Biochemist: The target is an archaeal Impact N-terminal domain-containing protein: MGVREAAAVRLDEKKSKFYAHLYEIDSVEDVSVIRDIHEKLYKKAAHHCYAVVCGTYADSRADGEVGSPGRVLAEILERNNLSNHVLIVSRLFGGIKLGPAGVARAFREAGNGAVTEYLERRKAL

The starting design is a 66-residue minibinder: SIQISIAHAARFFDEMLERASGVSPESVRRFREALREVAAENADSGYPSLREYRYLMRELQRILSQ

This is the structural model for those sequences.
């Protein structure tokens, strides 16, 4: 079992819901497992956007979403020095368009929310 | 407004309680009852309010410090 969920949060922005999960991983092959998890959890989401760092390997994917969310999530992992993690966010569109800048801000807030919860919880316990 | 998944929190809480030593079975039982109540109140969304989440965290911390 190389995939361990480190945090799971939701951000509500307008009527859209952004489900951000942080996973600890053992290898790059764990990324596909996590994508499968999100495709099943969030079947109505058209996009499952993620960033991964595993050793010297780093990648990100916008999965067709506006706002360059893969880059946003990658910056979050880098700024927090998180290696051997996947940060993945699935958006369920709520009927109100946010525009590319609004989507990017929401991905940043949701991704940072997951990472902050993970880090703050470790400090508290 | 960020909300924490109750399903994730429950798994994390169970792991912490399993690793703890010296905690009373009664304290664990009461905590799990409180966890069930918060989960039931939020069964539709799966995401309790931040206040509800923080309540559970404070109770866990109290138990682990026994």
């Amino acid at each position: 079992m190389g995939v361990r969920e480190a945090a799971a949060v939701r951000l509500d922005e307008k009527k859209s819901k952004f489900y951000a999960h942080l996973y600890e991983i053992d290898s790059v092959e764990d990324v596909s497992v996590i994508r499968d998890i999100h495709e099943k959890l969030y079947k109505k989401a058209a996009h499952h956007c993620y960033a991964v760092v595993c050793g010297t390997y780093a990648d990100s994917r916008a999965d067709g979403e506006v706002g360059s969310p893969g880059r946003v999530l990658a910056e979050i992992l880098e700024r927090n020095n998180l290696s051997n993690h996947v940060l993945i966010v699935s958006r369920l569109f709520g009927g109100i368009k946010l525009g590319p800048a609004g989507v990017a801000r929401a991905f940043r807030e949701a991704g940072n929310g997951a990472v902050t919860e993970y880090l703050e919880r470790r400090k508290a316990l | 407004s960020i909300q924490i998944s109750i399903a994730h929190a429950a798994r994390f809480f169970d792991e912490m309680l399993e690793r703890a030593s010296g905690v009373s079975p009664e304290s664990v039982r009461r905590f799990r009852e409180a966890l069930r109540e918060v989960a039931a109140e939020n069964a539709d969304s799966g995401y309790p309010s931040l206040r509800e989440y923080r309540y559970l965290m404070r109770e866990l911390q109290r138990i682990l410090s026994q």

Where do they meet?

Structural biologist: The binder's first strand pairs with a target strand at Ala8 and Arg10, while its helices meet target Glu117, Arg121 and Leu125. These structures come from modelling, and every binding effect is predicted from them rather than measured.

Biochemist: In the first trial, is binding worse or better with Gln3Asp/Met16Phe/Tyr47Glu?

Structural biologist: Far worse, by prediction. Binder Gln3 originally hydrogen-bonds to target Arg10, Met16 touches target Leu125, and Tyr47 covers target Val9, Arg10 and Tyr19. The variant cannot be placed reliably. Trading an aromatic ring for a charge may spoil the packing, but no substitution is isolated.

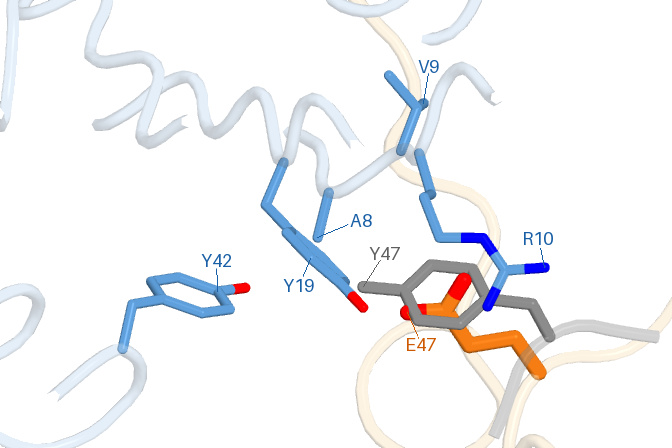
Tyr47Glu on the earlier pose near target Val9, Arg10 and Tyr19, with the old side chain gray, the new orange and target residues blue. In every panel, a dashed line is a polar contact in that particular model; the text counts only contacts that most of the models share.

Biochemist: Is His8Ser harmful or helpful?

Structural biologist: Helpful, the prediction says, so this becomes the working design. In the binder's first helix, histidine lies against target Glu5 through Ala8, plus Arg121. Serine retains a hydrogen bond to target Arg121 and finds the backbone of target Ala8. A small polar group may fit more comfortably between strand and helix.

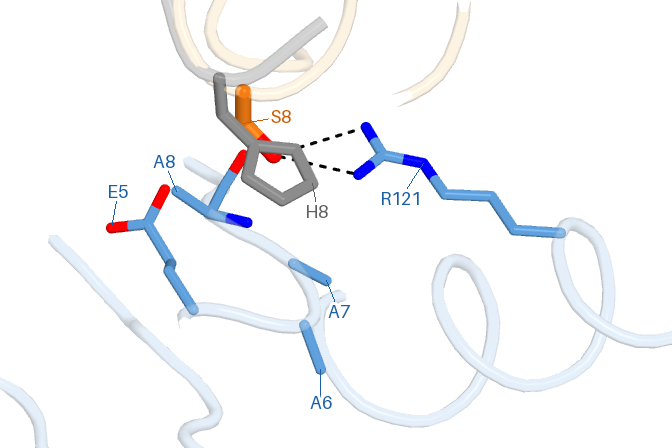
His8Ser beside target Glu5, Ala8 and Arg121.

Biochemist: Would one anticipate Arg11Leu/Ser45Pro/Tyr53Phe binding less well than the working design?

Structural biologist: Yes, much weaker binding is predicted, with no dependable placement. Leucine cannot keep binder Arg11's salt bridge to target Glu5, phenylalanine lacks the hydroxyl for bonding to target Glu117, and proline may disturb the binder's second helix. Any could contribute.

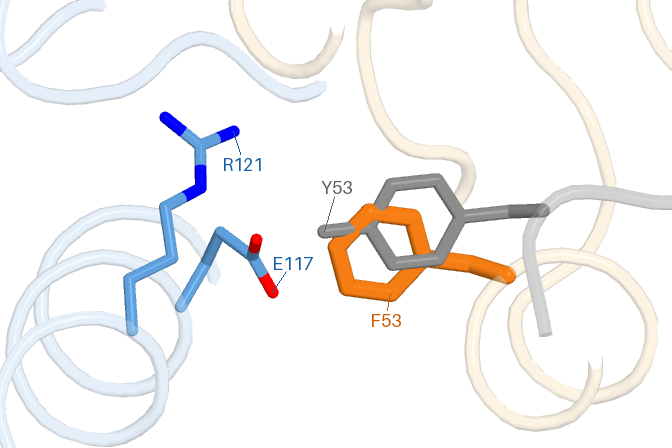
Tyr53Phe near target Glu117 and Arg121.

Biochemist: Is binding worse or better with Ser45Gln alone?

Structural biologist: It is predicted to be far worse. Serine only grazes target Arg10, whereas glutamine hydrogen-bonds to it, so the contacts don't explain the loss.

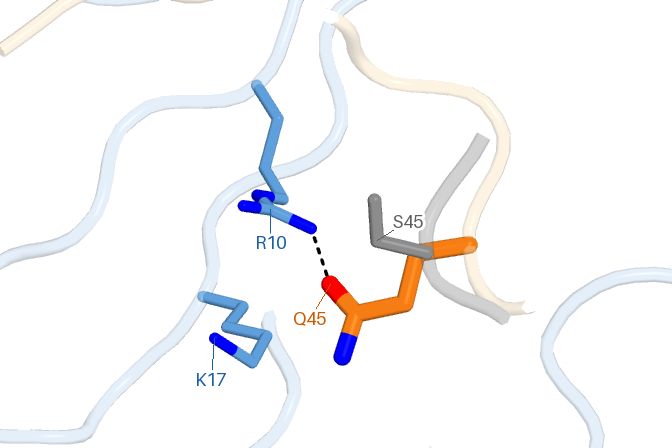
Ser45Gln near target Arg10 and Lys17.

Biochemist: Is Gln3Ser/Ser45Thr/Tyr47Phe harmful or helpful?

Structural biologist: Helpful, as modelled, and all three join the working design. Binder Ser3 keeps the strand pairing and bonds to target Arg10's backbone, while Thr45 remains peripheral. Phe47 still covers target Val9, Arg10 and Tyr19, suggesting the hydroxyl is dispensable. Binder Ser1 now pairs with target Asp12, and Phe12 reaches target Ala124. The credit cannot be divided.

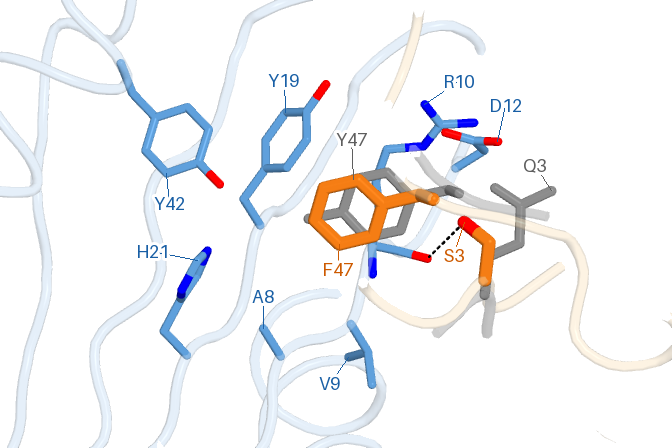
Tyr47Phe and Gln3Ser with target Val9, Arg10, Asp12 and Tyr19.

Biochemist: Is Ser1Val/Ser3Asp/Arg19Met expected to bind less well than the working design?

Structural biologist: Yes, far weaker binding is predicted. Binder Asp3 gains a salt bridge with target Arg10 but approaches the like-charged target Asp12. Val1 loses the backbone pairing with that aspartate, and Met19 gives up arginine's packing against target Leu125. Neighboring helix contacts also disappear, so the damage may be distributed.

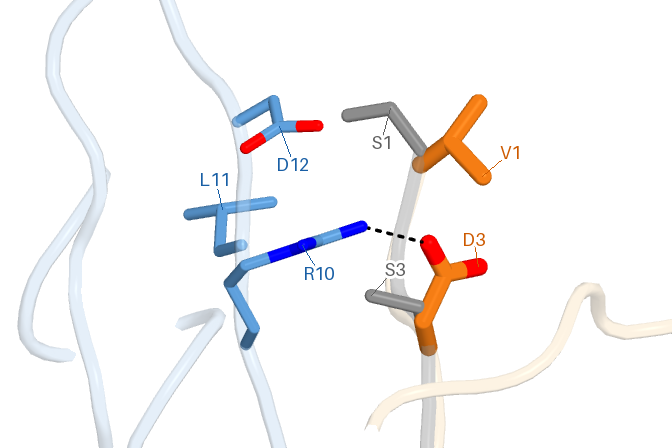
Ser3Asp and Ser1Val along target Arg10, Leu11 and Asp12.

Biochemist: Is binding worse or better with Ile2Val/Ser3Trp/Ser5Lys?

Structural biologist: Much worse, in the prediction. The shorter Val2 keeps target Val9 but loses target Leu11, while Trp3 rests against target Arg10. Lys5 forms a salt bridge with target Glu5 as binder Arg11 loses its own, which looks more like an exchange than a gain.

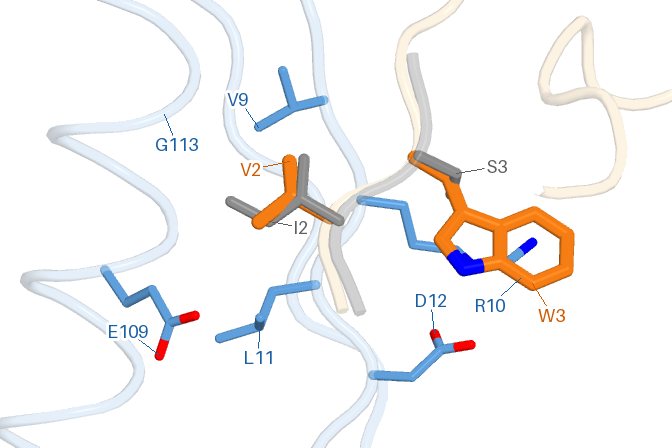
Ile2Val and Ser3Trp beside target Val9, Arg10 and Leu11.

Biochemist: Does Ile4Met/Arg11His/Thr45Gln harm or help?

Structural biologist: It is predicted to harm greatly. Methionine improves on Ile4's light contact with target Val9 and Glu117, but His11 loses the bridge to target Glu5. Binder Gln45, already unfavorable alone, is another suspect.

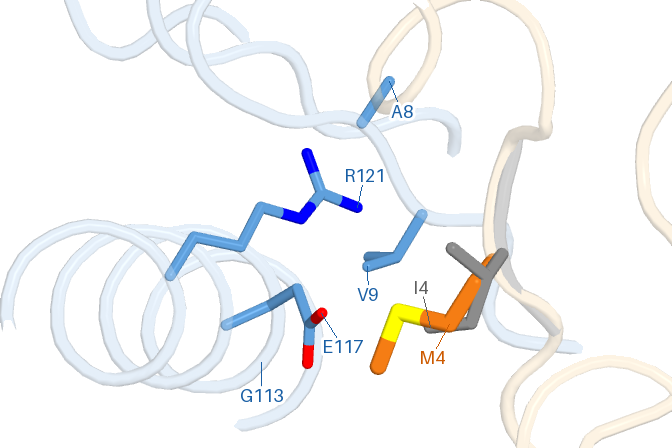
Ile4Met near target Val9, Glu117 and Arg121.

Biochemist: Would one anticipate Asp44Glu binding less well?

Structural biologist: No, comparable binding is expected. Neither acid holds a steady target contact from the binder's second helix. The working design stays as it is.

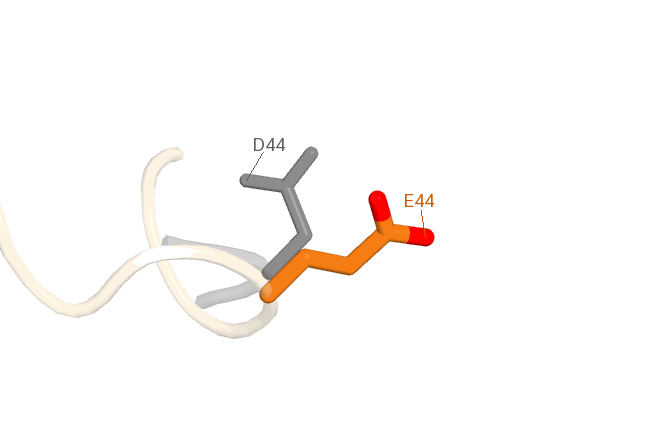
Asp44Glu, with no target residue close enough to draw.

Biochemist: Is binding worse or better with Leu35Phe/Asp44Glu/Pro48Met?

Structural biologist: Better, by prediction, and all three are carried forward. None steadily touches the target, before or after. Binder Ile4 takes over from Tyr53 in packing against target Glu117, which hardly explains the gain. Since Asp44Glu alone is neutral, the other substitutions may help by adjusting the binder's own fold.

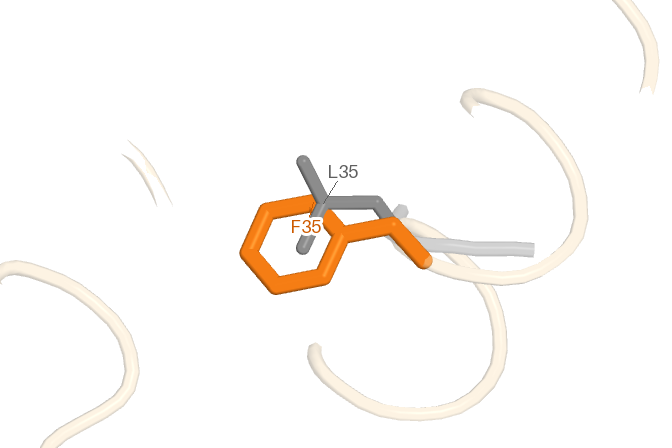
Leu35Phe, with no target residue within drawing range.

Biochemist: Is Ser3Thr/Ser8Asp/Phe47Tyr harmful or helpful?

Structural biologist: Harmful, as computed. Binder Thr3 and Tyr47 preserve their predecessors' contacts. Asp8 turns serine's hydrogen bond with target Arg121 into a salt bridge, but sits near target Glu5, where repulsion may outweigh the benefit. Binder Met16 also leaves target Ala124 and Leu125.

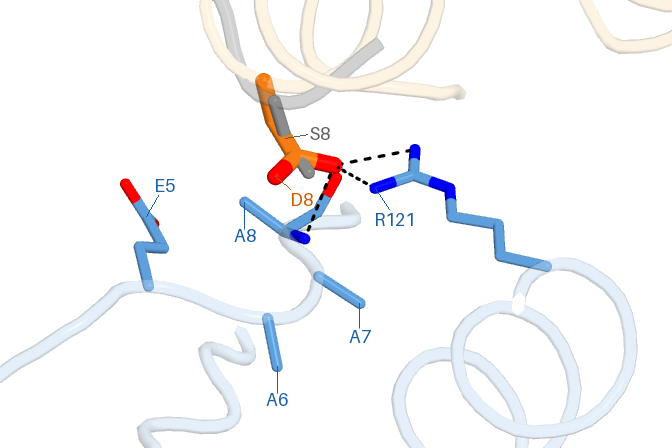
Ser8Asp with target Glu5, Ala7, Ala8 and Arg121.

Biochemist: Is Ile2Ala/Phe12Met/Arg19Lys expected to weaken binding?

Structural biologist: Yes, a large loss is expected, and no trustworthy arrangement emerges. In the working design, Ile2 meets target Val9 and Leu11, Phe12 spans target Arg121, Ala124 and Leu125, and Arg19 touches that same leucine. Trimming these side chains plausibly loosens both patches.

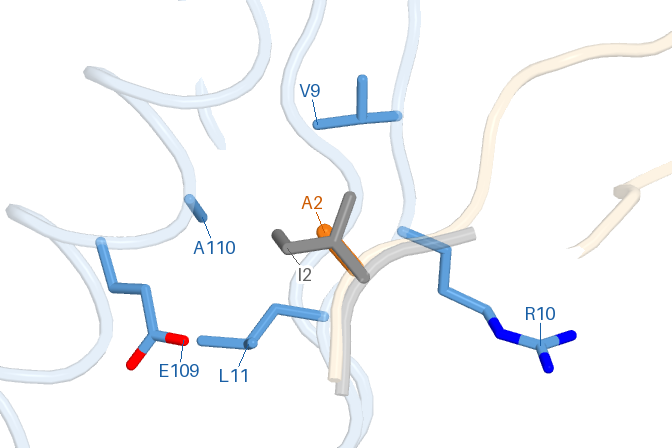
Ile2Ala near target Val9 and Leu11.

Biochemist: Is binding worse or better with Ile4Met/Ser5Asn/Glu15Asp?

Structural biologist: Worse, the prediction says. Met4 adds contact with target Val9, and Asn5 preserves pairing with target Ala8, but the shorter Asp15 scarcely reaches target Leu125. Binder Ser3 also loses a bond to target Arg10's backbone, and Ser8 leaves target Ala7. These losses may add up.

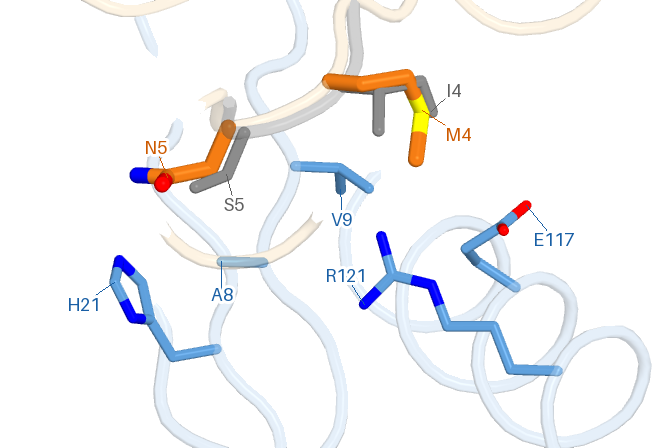
Ile4Met and Ser5Asn near target Ala8, Val9 and Glu117.

Biochemist: Is Ile2Trp/Ile4Trp/Ala9Tyr harmful or helpful?

Structural biologist: Very harmful, as modelled. Trp2 extends beyond isoleucine's reach to target Glu109, Ala110 and Gly113, while Trp4 and Tyr9 gain hydrogen bonds to target Glu117. However, binder Tyr53 loses its bond to target Arg121, and Met16 leaves target Ala124. The bulky rings may keep the helices from seating properly.

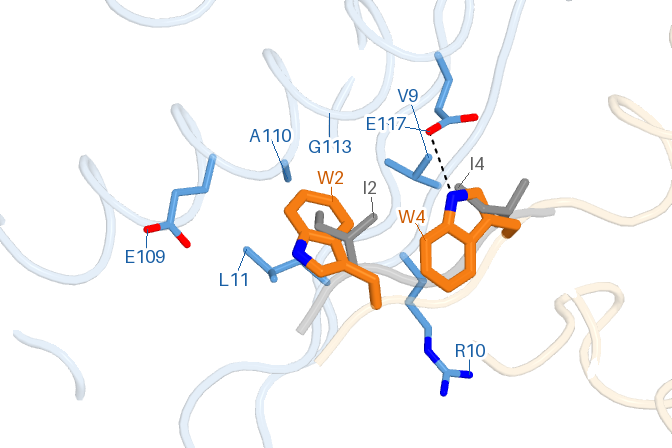
Ile2Trp and Ile4Trp with target Val9, Leu11, Gly113 and Glu117.

Biochemist: Is the variant with Ser3Asp alone expected to bind less well?

Structural biologist: No, similar binding is predicted. Aspartate keeps the backbone pairing with target Arg10 and adds a salt bridge. That is perhaps offset near target Asp12, which faces a like charge and loses its pairing with binder Ser1. This suggests Asp3 alone does not account for the earlier losses involving it.

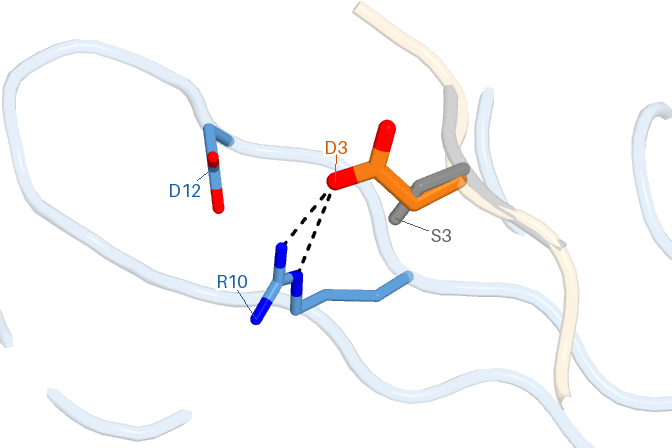
Ser3Asp beside target Arg10 and Asp12.

Biochemist: Is binding worse or better with Ile2Met/Phe12Ile/Tyr53Ile?

Structural biologist: It is predicted to be worse. Met2 adds target Glu109 and Gly113 to its contacts, but Ile12 lacks the ring's reach to target Ala124 and Leu125. Ile53 merely rests against target Arg121, which loses its hydrogen bonds from binder Tyr53 and Ser8. The cost probably lies on this helical side.

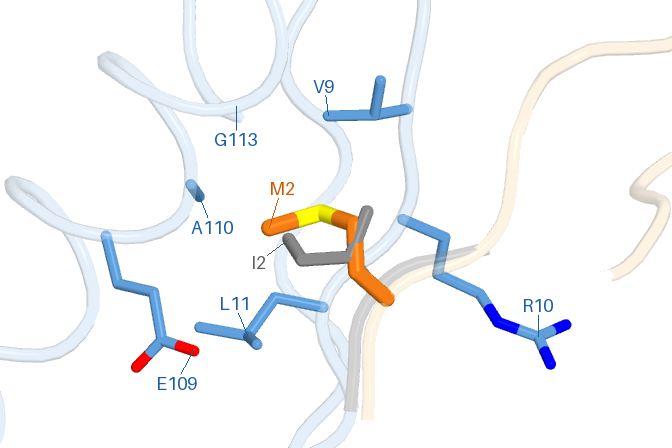
Ile2Met with target Val9, Leu11, Glu109 and Gly113.

Biochemist: Is Ser3Gln/Ile4Asp/Tyr53Gln harmful or helpful?

Structural biologist: Strongly harmful, by prediction, and the binder shifts. Gln3 bonds to target Glu5 instead of Arg10, Gln53 trades target Arg121 for Glu117, and binder Ile2 leaves target Val9 and Leu11. Asp4 has no lasting contact. An acid where isoleucine meets target Glu117 may drive the shift through repulsion.

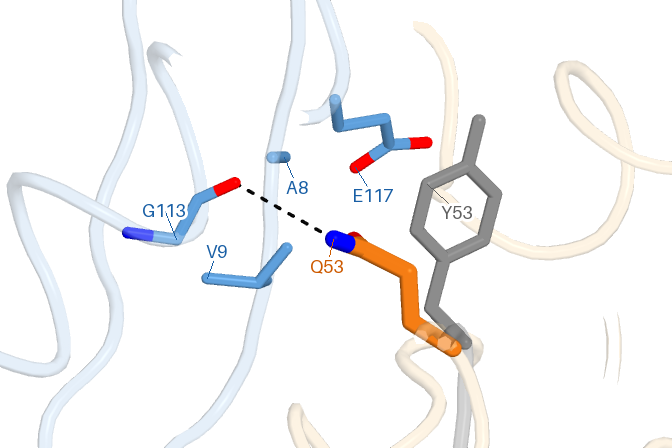
Tyr53Gln near target Val9 and Glu117, with the old binder laid onto the new pose.

Biochemist: Which design comes out best overall?

Structural biologist: The one carrying Gln3Ser/His8Ser/Leu35Phe/Asp44Glu/Ser45Thr/Tyr47Phe/Pro48Met, predicted to bind far better than the start: SISISIASAARFFDEMLERASGVSPESVRRFREAFREVAAENAETGFMSLREYRYLMRELQRILSQ

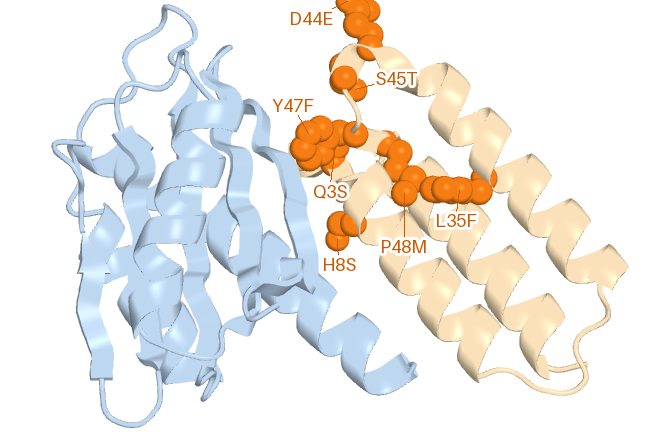
The final complex, with the target pale blue, the binder pale orange and side chains differing from the start as orange spheres.

Biochemist: What does this target want from a binder?

Structural biologist: The predictions favor a strand whose backbone pairs through positions 1, 3 and 5 with target Asp12, Arg10 and Ala8; serines suffice there. Alongside, they favor medium-sized hydrophobic residues, Ile2 against target Val9 and Leu11 and Ile4 against target Glu117, with an aromatic ring at binder position 47 over target Val9, Arg10 and Tyr19.

On the helical side, they favor a small, neutral, polar residue at binder position 8, the only gain isolated to one substitution. Ser8 and Tyr53 hydrogen-bond to target Arg121, while binder Phe12, Glu15, Met16 and Arg19 gather around target Leu125.

They disfavor glutamine at binder position 45. Less certainly, because the substitutions come in groups, they disfavor shrinking Ile2 or Phe12, replacing Arg11 or Tyr53, bulky rings at binder positions 2 and 4, and acids at 4, 8 or 47. An added hydrogen bond or salt bridge does not by itself ensure better predicted binding.